# Editing a minibinder against a Myxococcia alpha/beta fold hydrolase

Our target is an alpha/beta fold hydrolase from Myxococcia.

Target sequence: MEEAVRVPCDTFELEGRLSHSPNASLAVVVCHPHPKMGGDMHSPPVDWVRRALASRGAAVLRFNFRGTGASGGKHGGGHAEIEDVAAALRFLAGHAPRARLALVGYSFGALVAARAAALREDLFALGLIAPPLAMTRLPPLSARLFPAGLCAVAGTRDDFCPVEALQAWAAKSGATVELLSDEDHFLAGARDRLERIFGSWLDPDAA

Starting binder sequence: MLTPEEREEFRELYARLMDKDNPDYEENLKDFLELLEEFADVLRQIKDEDKVARLLYMILRGFVRAIN

This is the structural model for those sequences.
């Protein structure tokens, strides 16, 4: 069950949807893919991650970046959106004040999430789905900063996130890698696998 | 390497982007060129022509679907 919310950000507001869980131990912001390539908070990988986490008791906020949907501002190419993530995390922390904060991003959202995470030391976990490593570099990250882990996920046919590039980045960062056999960048067949990967975040004792 | 079906779709998507009878033509073209500028440096570094073609196809397809 989601509620429509407005997230204050600088001089405007971001459109969002909140899966309520005020007593949750985990609160997750989910960042959407490139809006000029059809991405928004309803993109299927975003919804699949949200569903897996919310059904297991997490508070989950998905939101539209600046310039997307009913959000204010203009698309910033992945730099200005760092402030959007910070605003989303502040909003969600207010909703679930005892929760550990985590961040997940898909494609463009993975780039922005990585950039936002690099400026913080308060994230419990970070998940990067199909980060666009063929198109840009991610900031330096270390898995040691994320008590529940740094996870990178990509399809084996993803031209924007080649397997070799993802594995090299993971070796430097300490990230775990989940490769989705025969999936491309759009992950059309990956629902069950993504739901399993991120659903496991709410069972740390099973690890 | 694009399949024959993907090459046909590419031609259709390009024709839709370049349709000057569309009242949003100038805005759409401006937005598409801005999207390409976000990827320009990386696209210039890729030497595999088949990979460049596939990435351009994916960018065009994503963009045109988003404006419809």
């Amino acid at each position: 069950m989601e509620e429509a919310v407005r997230v204050p950000c600088d001089t405007f507001e971001l459109e969002g949807r909140l899966s309520h869980s005020p007593n949750a131990s985990l609160a997750v912001v989910v960042c959407h893919p490139h809006p000029k390539m059809g991405g928004d908070m309803h993109s299927p990988p975003v919804d699949w991650v949200r569903r897996a986490l919310a059904s297991r008791g997490a508070a989950v906020l998905r939101f539209n970046f600046r310039g997307t949907g009913a959000s204010g501002g203009k698309h910033g190419g992945g730099h200005a959106e760092i402030e959007d993530v910070a605003a989303a995390l502040r909003f969600l922390a207010g909703h679930a004040p005892r929760a550990r904060l985590a961040l997940v991003g898909y494609s463009f959202g993975a780039l922005v999430a990585a950039r936002a995470a690099a400026l913080r030391e308060d994230l419990f976990a970070l998940g990067l789905i199909a980060p666009p490593l063929a198109m840009t570099r991610l900031p330096p990250l270390s898995a040691r900063l994320f008590p529940a882990g740094l996870c990178a996920v990509a399809g084996t046919r993803d031209d924007f996130c080649p397997v070799e590039a993802l594995q090299a980045w993971a070796a430097k960062s300490g990230a775990t890698v989940e490769l989705l056999s025969d999936e491309d960048h759009f992950l059309a067949g990956a629902r069950d696998r993504l739901e399993r990967i991120f659903g496991s975040w709410l069972d740390p004792d099973a690890a | 390497m694009l399949t024959p079906e993907e090459r046909e779709e590419f031609r259709e998507l390009y024709a839709r982007l370049m349709d000057k009878d569309n009242p949003d033509y100038e805005e759409n073209l401006k937005d598409f060129l801005e999207l390409l500028e976000e990827f320009a440096d990386v696209l210039r570094q890729i030497k595999d022509e088949d990979k460049v073609a596939r990435l351009l196809y994916m960018i065009l397809r994503g963009f045109v679907r988003a404006i419809n």

Every structure here is predicted, and every verdict on binding is computed from those structures rather than measured.

## Step 1: Glu38Ile/Val42Leu

We begin in the binder's second helix with Glu38Ile/Val42Leu, and the predicted effect is negative. Originally, Glu38 hydrogen-bonds to the target's His34 and His75, while Val42 rests against its Met135. The variant cannot be placed reliably. Isoleucine's side chain cannot make those hydrogen bonds, a plausible cause, though either edit could be responsible. We keep the starting design.

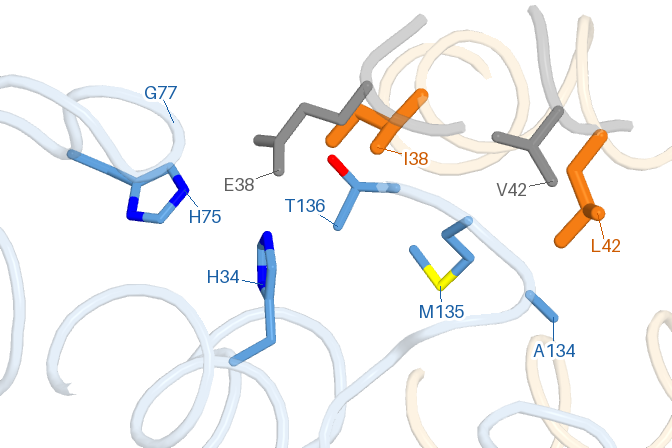
Glu38Ile/Val42Leu, with old side chains in gray, new ones in orange and target residues, including His34, His75 and Met135, in blue. Throughout, dashed lines are the polar contacts of just the one model drawn; the text goes by what most predictions agree on, which may be fewer bonds.

## Step 2: Glu38Asp/Phe63Val

With Glu38Asp/Phe63Val, the design is expected to be a weaker binder. Its position on the target is again uncertain. Aspartate keeps the charge but may be too short to reach the target histidines. Valine also removes a ring in the third helix that grazes target Lys36 and Met37, so we cannot blame length alone.

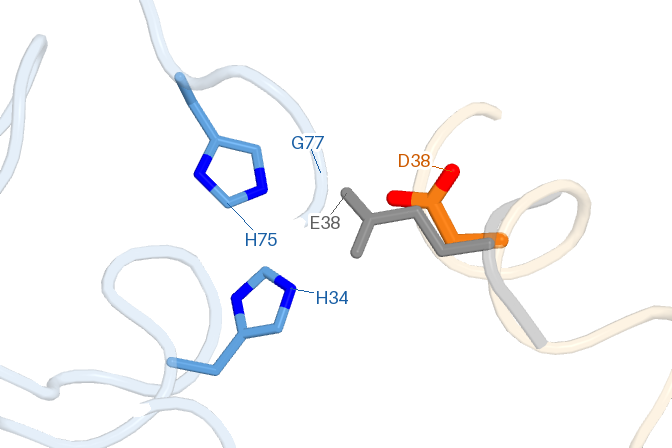
Glu38Asp, overlaid on the earlier design's pose, near target His34, His75 and Gly77.

## Step 3: Asp31Glu/Phe39Tyr

Next is Asp31Glu/Phe39Tyr, in the second helix, and the predicted effect is positive. Asp31 only brushes target Lys36, whereas the longer glutamate forms a salt bridge with it. Tyr39 keeps the old ring's contact with target Met135 but gives up Met37. The bridge may help, although we cannot separate the edits. Both go forward.

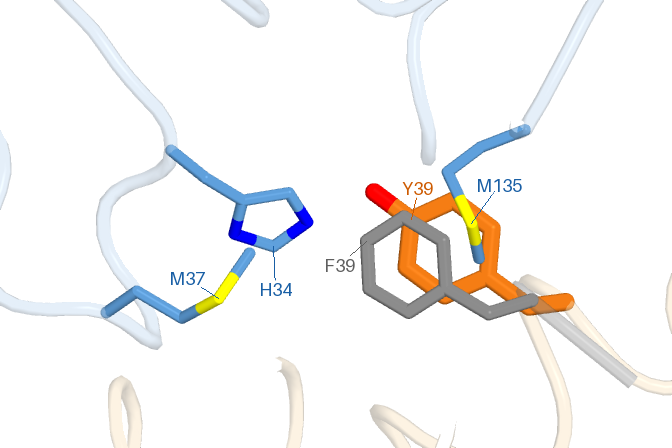
Phe39Tyr beside target His34, Met37 and Met135.

## Step 4: Glu34Lys/Arg54Gln

Glu34Lys/Arg54Gln is expected to give a weaker binder than the best design so far. The binder's Glu34 pairs with target Lys36, but a lysine in its place finds no lasting partner. In the third helix, Arg54's salt bridge and packing with target Asp159 give way to a glutamine hydrogen bond. Losing these charge pairs probably outweighs the binder's Tyr39 regaining target Met37.

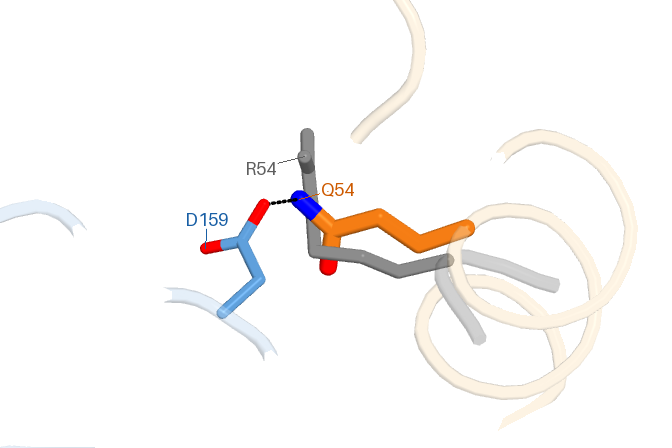
Arg54Gln with target Asp159.

## Step 5: Glu31Leu/Glu34Lys

For Glu31Leu/Glu34Lys, the predicted effect is strongly negative. Both glutamates form salt bridges with target Lys36, and without them no dependable arrangement emerges. That lysine would now face a hydrocarbon side chain and another positive charge, which suggests it needs an acidic partner.

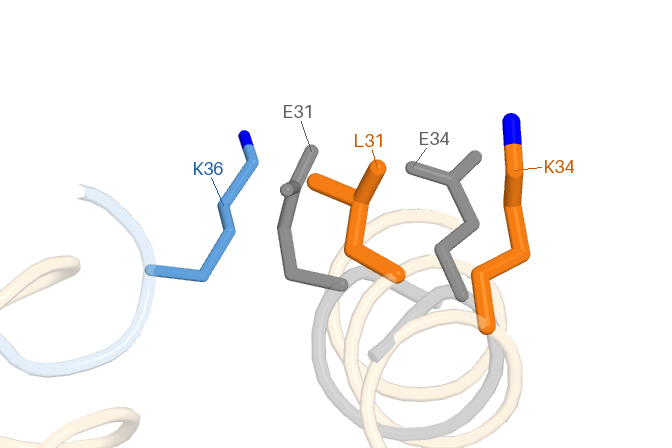
Glu31Leu/Glu34Lys with target Lys36.

## Step 6: Met58Phe

Over in the third helix, Met58Phe leaves predicted binding about the same. Methionine lies against target Asp159 and Phe160, and phenylalanine keeps those neighbors while also reaching Phe186. The added aromatic contact brings no clear benefit, so Met58 stays.

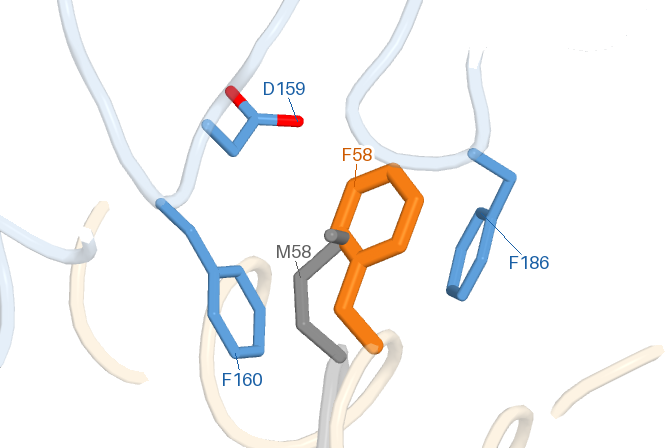
Met58Phe alongside target Asp159, Phe160 and Phe186.

## Step 7: Glu31Tyr/Gly62Trp

Now take Glu31Tyr/Gly62Trp, whose predicted effect is neutral. In the third helix, Gly62 hardly reaches target Met37, while tryptophan spreads over Met37, Phe160, His185 and Phe186. The binder's Leu35 also picks up Met37. But Tyr31 loses the salt bridge to target Lys36, so perhaps gain and loss cancel. Neither edit is kept.

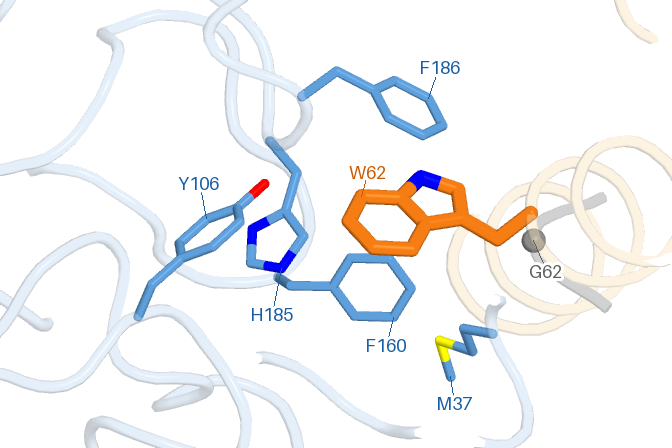
Gly62Trp among target Met37, Tyr106, Phe160, His185 and Phe186.

## Step 8: Leu35Gln

With Leu35Gln alone, we expect a much weaker binder. Leu35, in the second helix, nestles against target His34 and Lys36, and the glutamine variant has no reliable placement. A histidine ring and the carbon stem of a lysine both offer surfaces for nonpolar packing, and a polar amide probably suits them poorly.

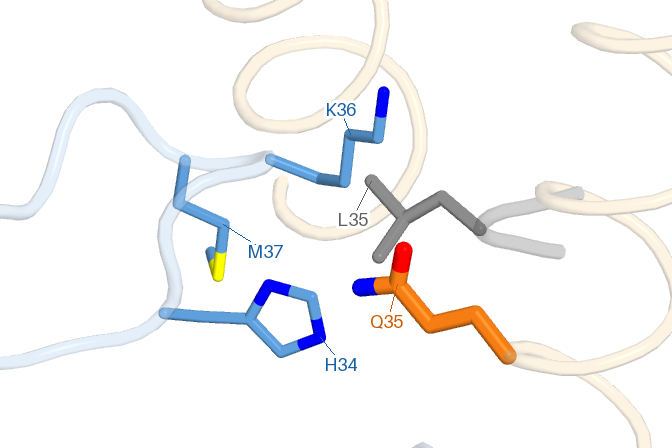
Leu35Gln near target His34, Lys36 and Met37.

## Step 9: Glu38Lys/Ala66Leu

The predicted effect of Glu38Lys/Ala66Leu is sharply negative. Beforehand, Glu38 hydrogen-bonds to target His34 and His75 and lies against Gly77, while Ala66 meets target Met37. Afterward, the complex is too uncertain to read. Charge reversal may disrupt the histidine site, or leucine may crowd Met37.

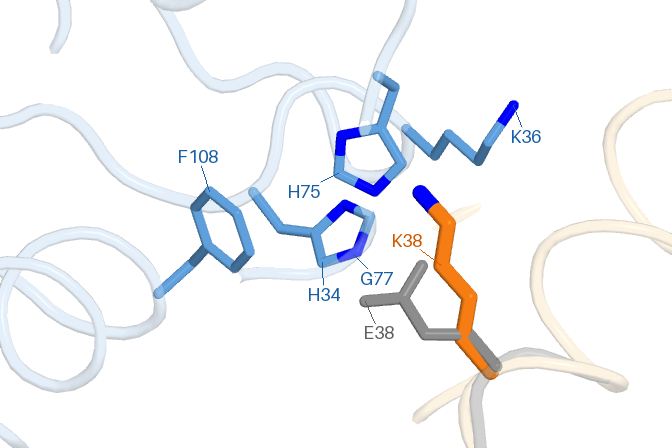
Glu38Lys, superimposed on the earlier design's pose, with target residues including His34, His75 and Gly77.

## Step 10: Lys51Leu

Lys51Leu, in the third helix, is expected to make a stronger binder. Lysine has no consistent partner on the target, and leucine only skims the target's Asp159, so the contacts do not really explain this. Leucine's liking for helices might contribute. We carry it forward.

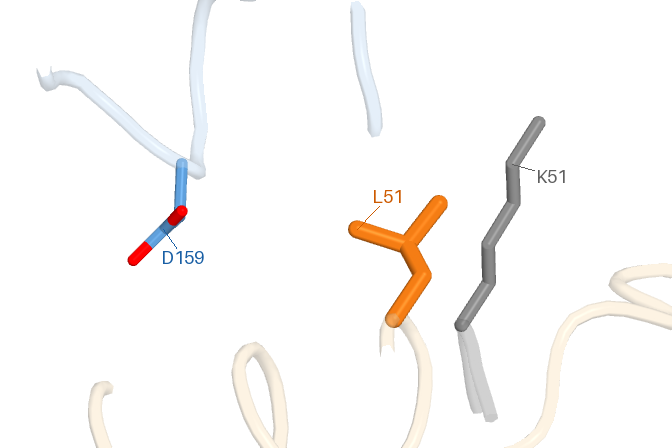
Lys51Leu beside target Asp159.

## Step 11: Leu51Asn/Gly62Trp

Leu51Asn/Gly62Trp has a large negative predicted effect. The old contacts are faint, Leu51 with target Asp159 and Gly62 with target Lys36, Met37 and Gly38, and the new ones cannot be trusted. Tryptophan is tolerated in step 7, which casts suspicion on asparagine, a poor helix former. Still, the surrounding sequence differs, so neither edit is isolated.

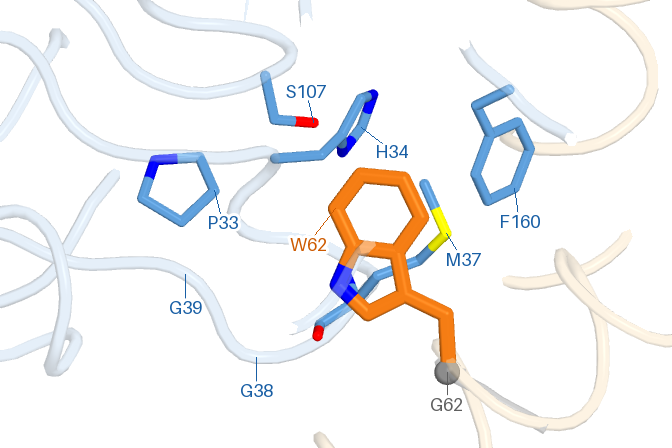
Gly62Trp, laid onto the earlier design's pose, with target residues including His34, Met37, Gly38 and Phe160.

## Step 12: Arg61Lys/Gly62Gln

With Arg61Lys/Gly62Gln, the design is expected to be a stronger binder. Lys61 drops arginine's slight touch on target Phe186, while Gln62 settles against both Met37 and Phe186, plausibly filling space that glycine leaves empty. The second helix adjusts too: Tyr39 and Val42 gain target Thr136, Val42 also gains Arg137, and the binder's Leu43 loses target Met135. Both edits join the best design so far.

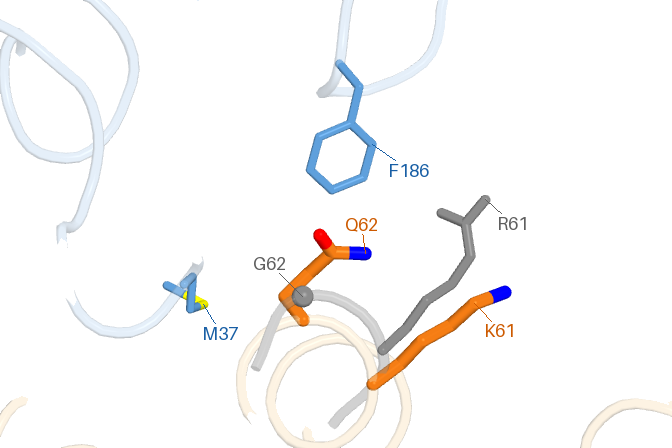
Arg61Lys/Gly62Gln with target Met37 and Phe186.

## Step 13: Glu34Arg/Gln45Ile

Back in the second helix, Glu34Arg/Gln45Ile is expected to yield a far weaker binder. We give up Glu34's salt bridge to target Lys36 and Gln45's hydrogen bond to target Arg137, and no convincing fit takes their place. As in steps 4 and 5, a positive charge facing Lys36 is a likely contributor.

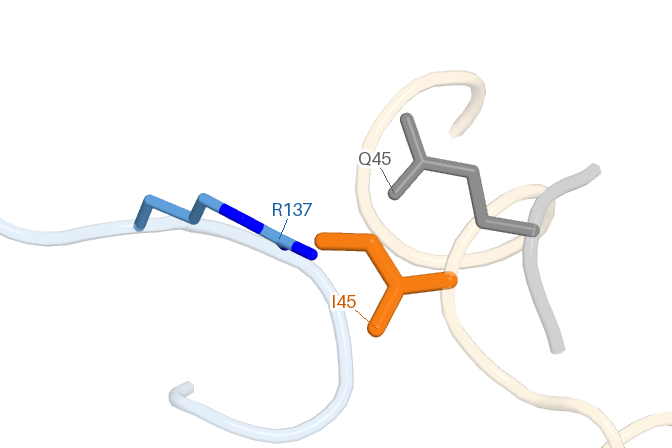
Gln45Ile, overlaid on the earlier design's pose, near target Arg137.

## Step 14: Val42Gly/Ile59Met

For Val42Gly/Ile59Met, the predicted effect is strongly positive. Val42 presses against target Met135, Thr136 and Arg137, whereas glycine merely grazes Ala134 and Met135. In the third helix, Met59 keeps isoleucine's target partners, Met37, Met135 and Phe160.

Look at the rest of the binder, though. Tyr39, Leu43 and Leu51 gain packing with target His34, Met135 and Asp159, respectively, while the binder's Gln45, Leu55 and Ala66 let go of target Arg137, Ala134 and Met37. Less bulk at 42 and a flexible chain at 59 may let the helices seat better. We keep both without crediting either alone.

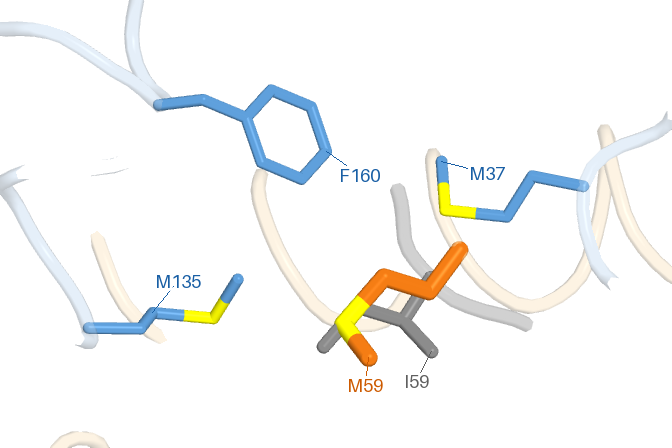
Ile59Met among target Met37, Met135 and Phe160.

## Step 15: Tyr39Phe

Tyr39Phe restores the original ring, and predicted binding is essentially unchanged. Without the hydroxyl, contact with target Thr136 disappears, but His34 and Met135 remain. The ring seems to be what matters here. We stay with tyrosine.

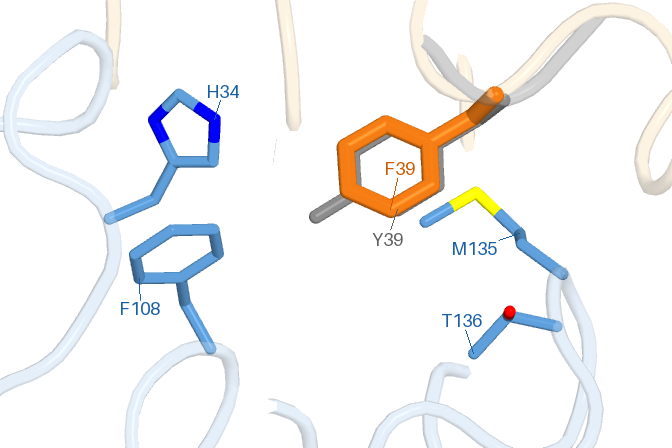
Tyr39Phe with target His34, Phe108, Met135 and Thr136.

## Step 16: Glu31Leu/Gln62Leu

The Glu31Leu/Gln62Leu variant is expected to bind about as well as the best design so far. Leu31 gives up a salt bridge and a backbone hydrogen bond with target Lys36. Leu62 covers target Met37 and Phe186 as glutamine does, and the binder's Leu35 gains Met37. Perhaps nonpolar packing compensates, or the binder's Glu34 is partner enough for the lysine. Neither edit goes forward.

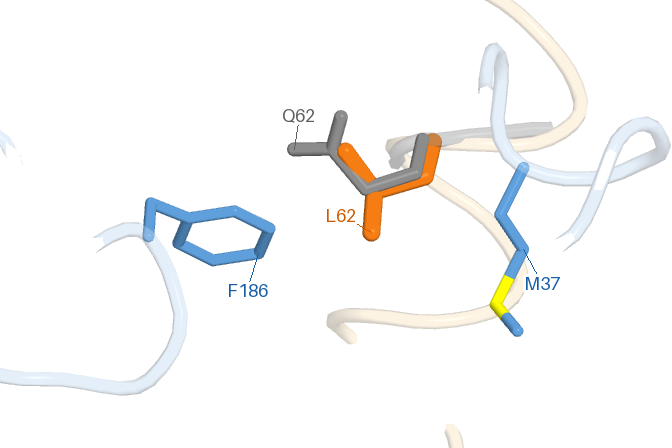
Gln62Leu beside target Met37 and Phe186.

## Step 17: Met58Leu

Met58Leu has little predicted effect. Leucine holds on to target Phe160 but loses methionine's packing against Asp159. Together with step 6, this suggests the position accepts various hydrophobic shapes. Methionine remains.

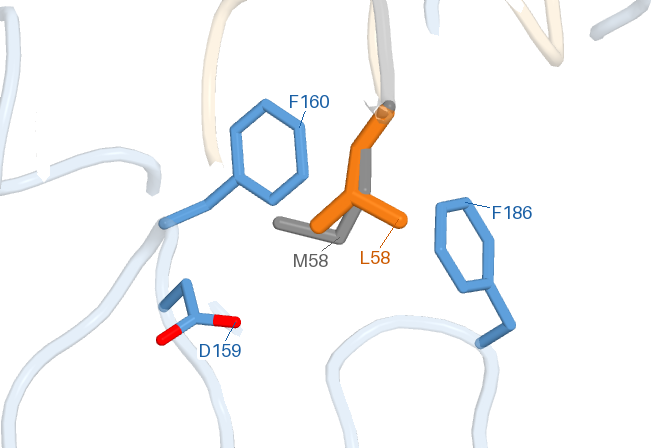
Met58Leu near target Asp159, Phe160 and Phe186.

## Step 18: Glu34Tyr/Gly42Phe

With Glu34Tyr/Gly42Phe, we expect a much weaker binder. Tyrosine cannot replace Glu34's salt bridge to target Lys36, and phenylalanine puts a large ring where glycine just clears target Ala134 and Met135. Lost charge and crowding are both plausible, but the variant's placement is too doubtful to tell. We discard both edits.

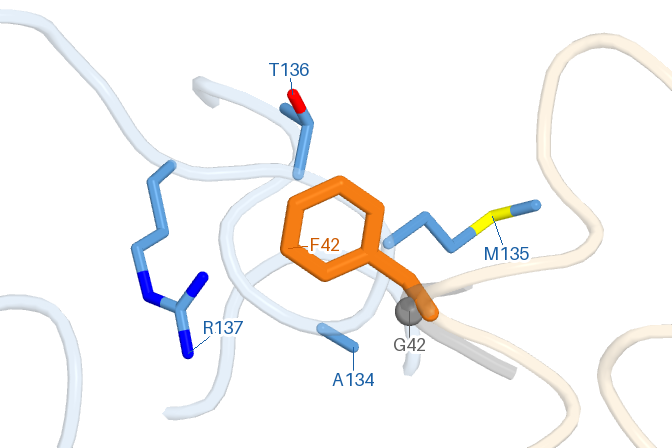
Gly42Phe with target Ala134, Met135, Thr136 and Arg137.

## What this target wants from a binder

The best design overall comes from step 14 and is expected to be a far stronger binder than the start. It carries Asp31Glu/Phe39Tyr/Val42Gly/Lys51Leu/Ile59Met/Arg61Lys/Gly62Gln.

Final sequence: MLTPEEREEFRELYARLMDKDNPDYEENLKEFLELLEEYADGLRQIKDEDLVARLLYMMLKQFVRAIN

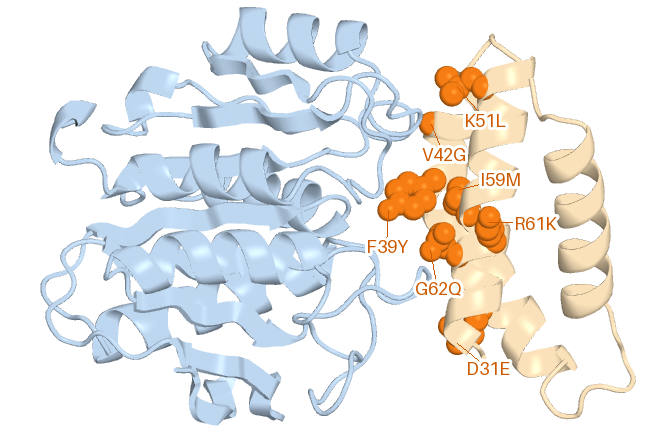
The whole final complex, with the target in pale blue, the binder in pale orange and side chains that differ from the start as orange spheres.

So what should you take away? The predictions favor two helices laid against the target's loops, with matched charges around a hydrophobic patch. On the binder's second helix, they favor Glu34 facing target Lys36, supported by a more replaceable Glu31, and Glu38 reaching target His34 and His75. On the third, they favor Arg54 opposite target Asp159. These preferences all come from paired edits, so hold each a little loosely.

For packing, the clearest case is the binder's Leu35 against target His34 and Lys36. The predictions also favor leucine at binder position 51, and accept either tyrosine or phenylalanine at 39. The binder's Leu43, Leu55 and Met59 gather around target Met135, with the latter two also reaching Phe160. Binder position 58 takes methionine, leucine or phenylalanine, and 62 takes glutamine or leucine against target Met37 and Phe186. Glycine at 42 is favored, at least alongside methionine at 59.

The predictions argue against positive charge at binder positions 34 and 38, a polar amide at 35 and, more tentatively, bulk at 42 or asparagine at 51. They also give no automatic reward for a larger side chain that touches more of the target, so preserve the charge pairs and the close nonpolar fit before reaching for extra contact.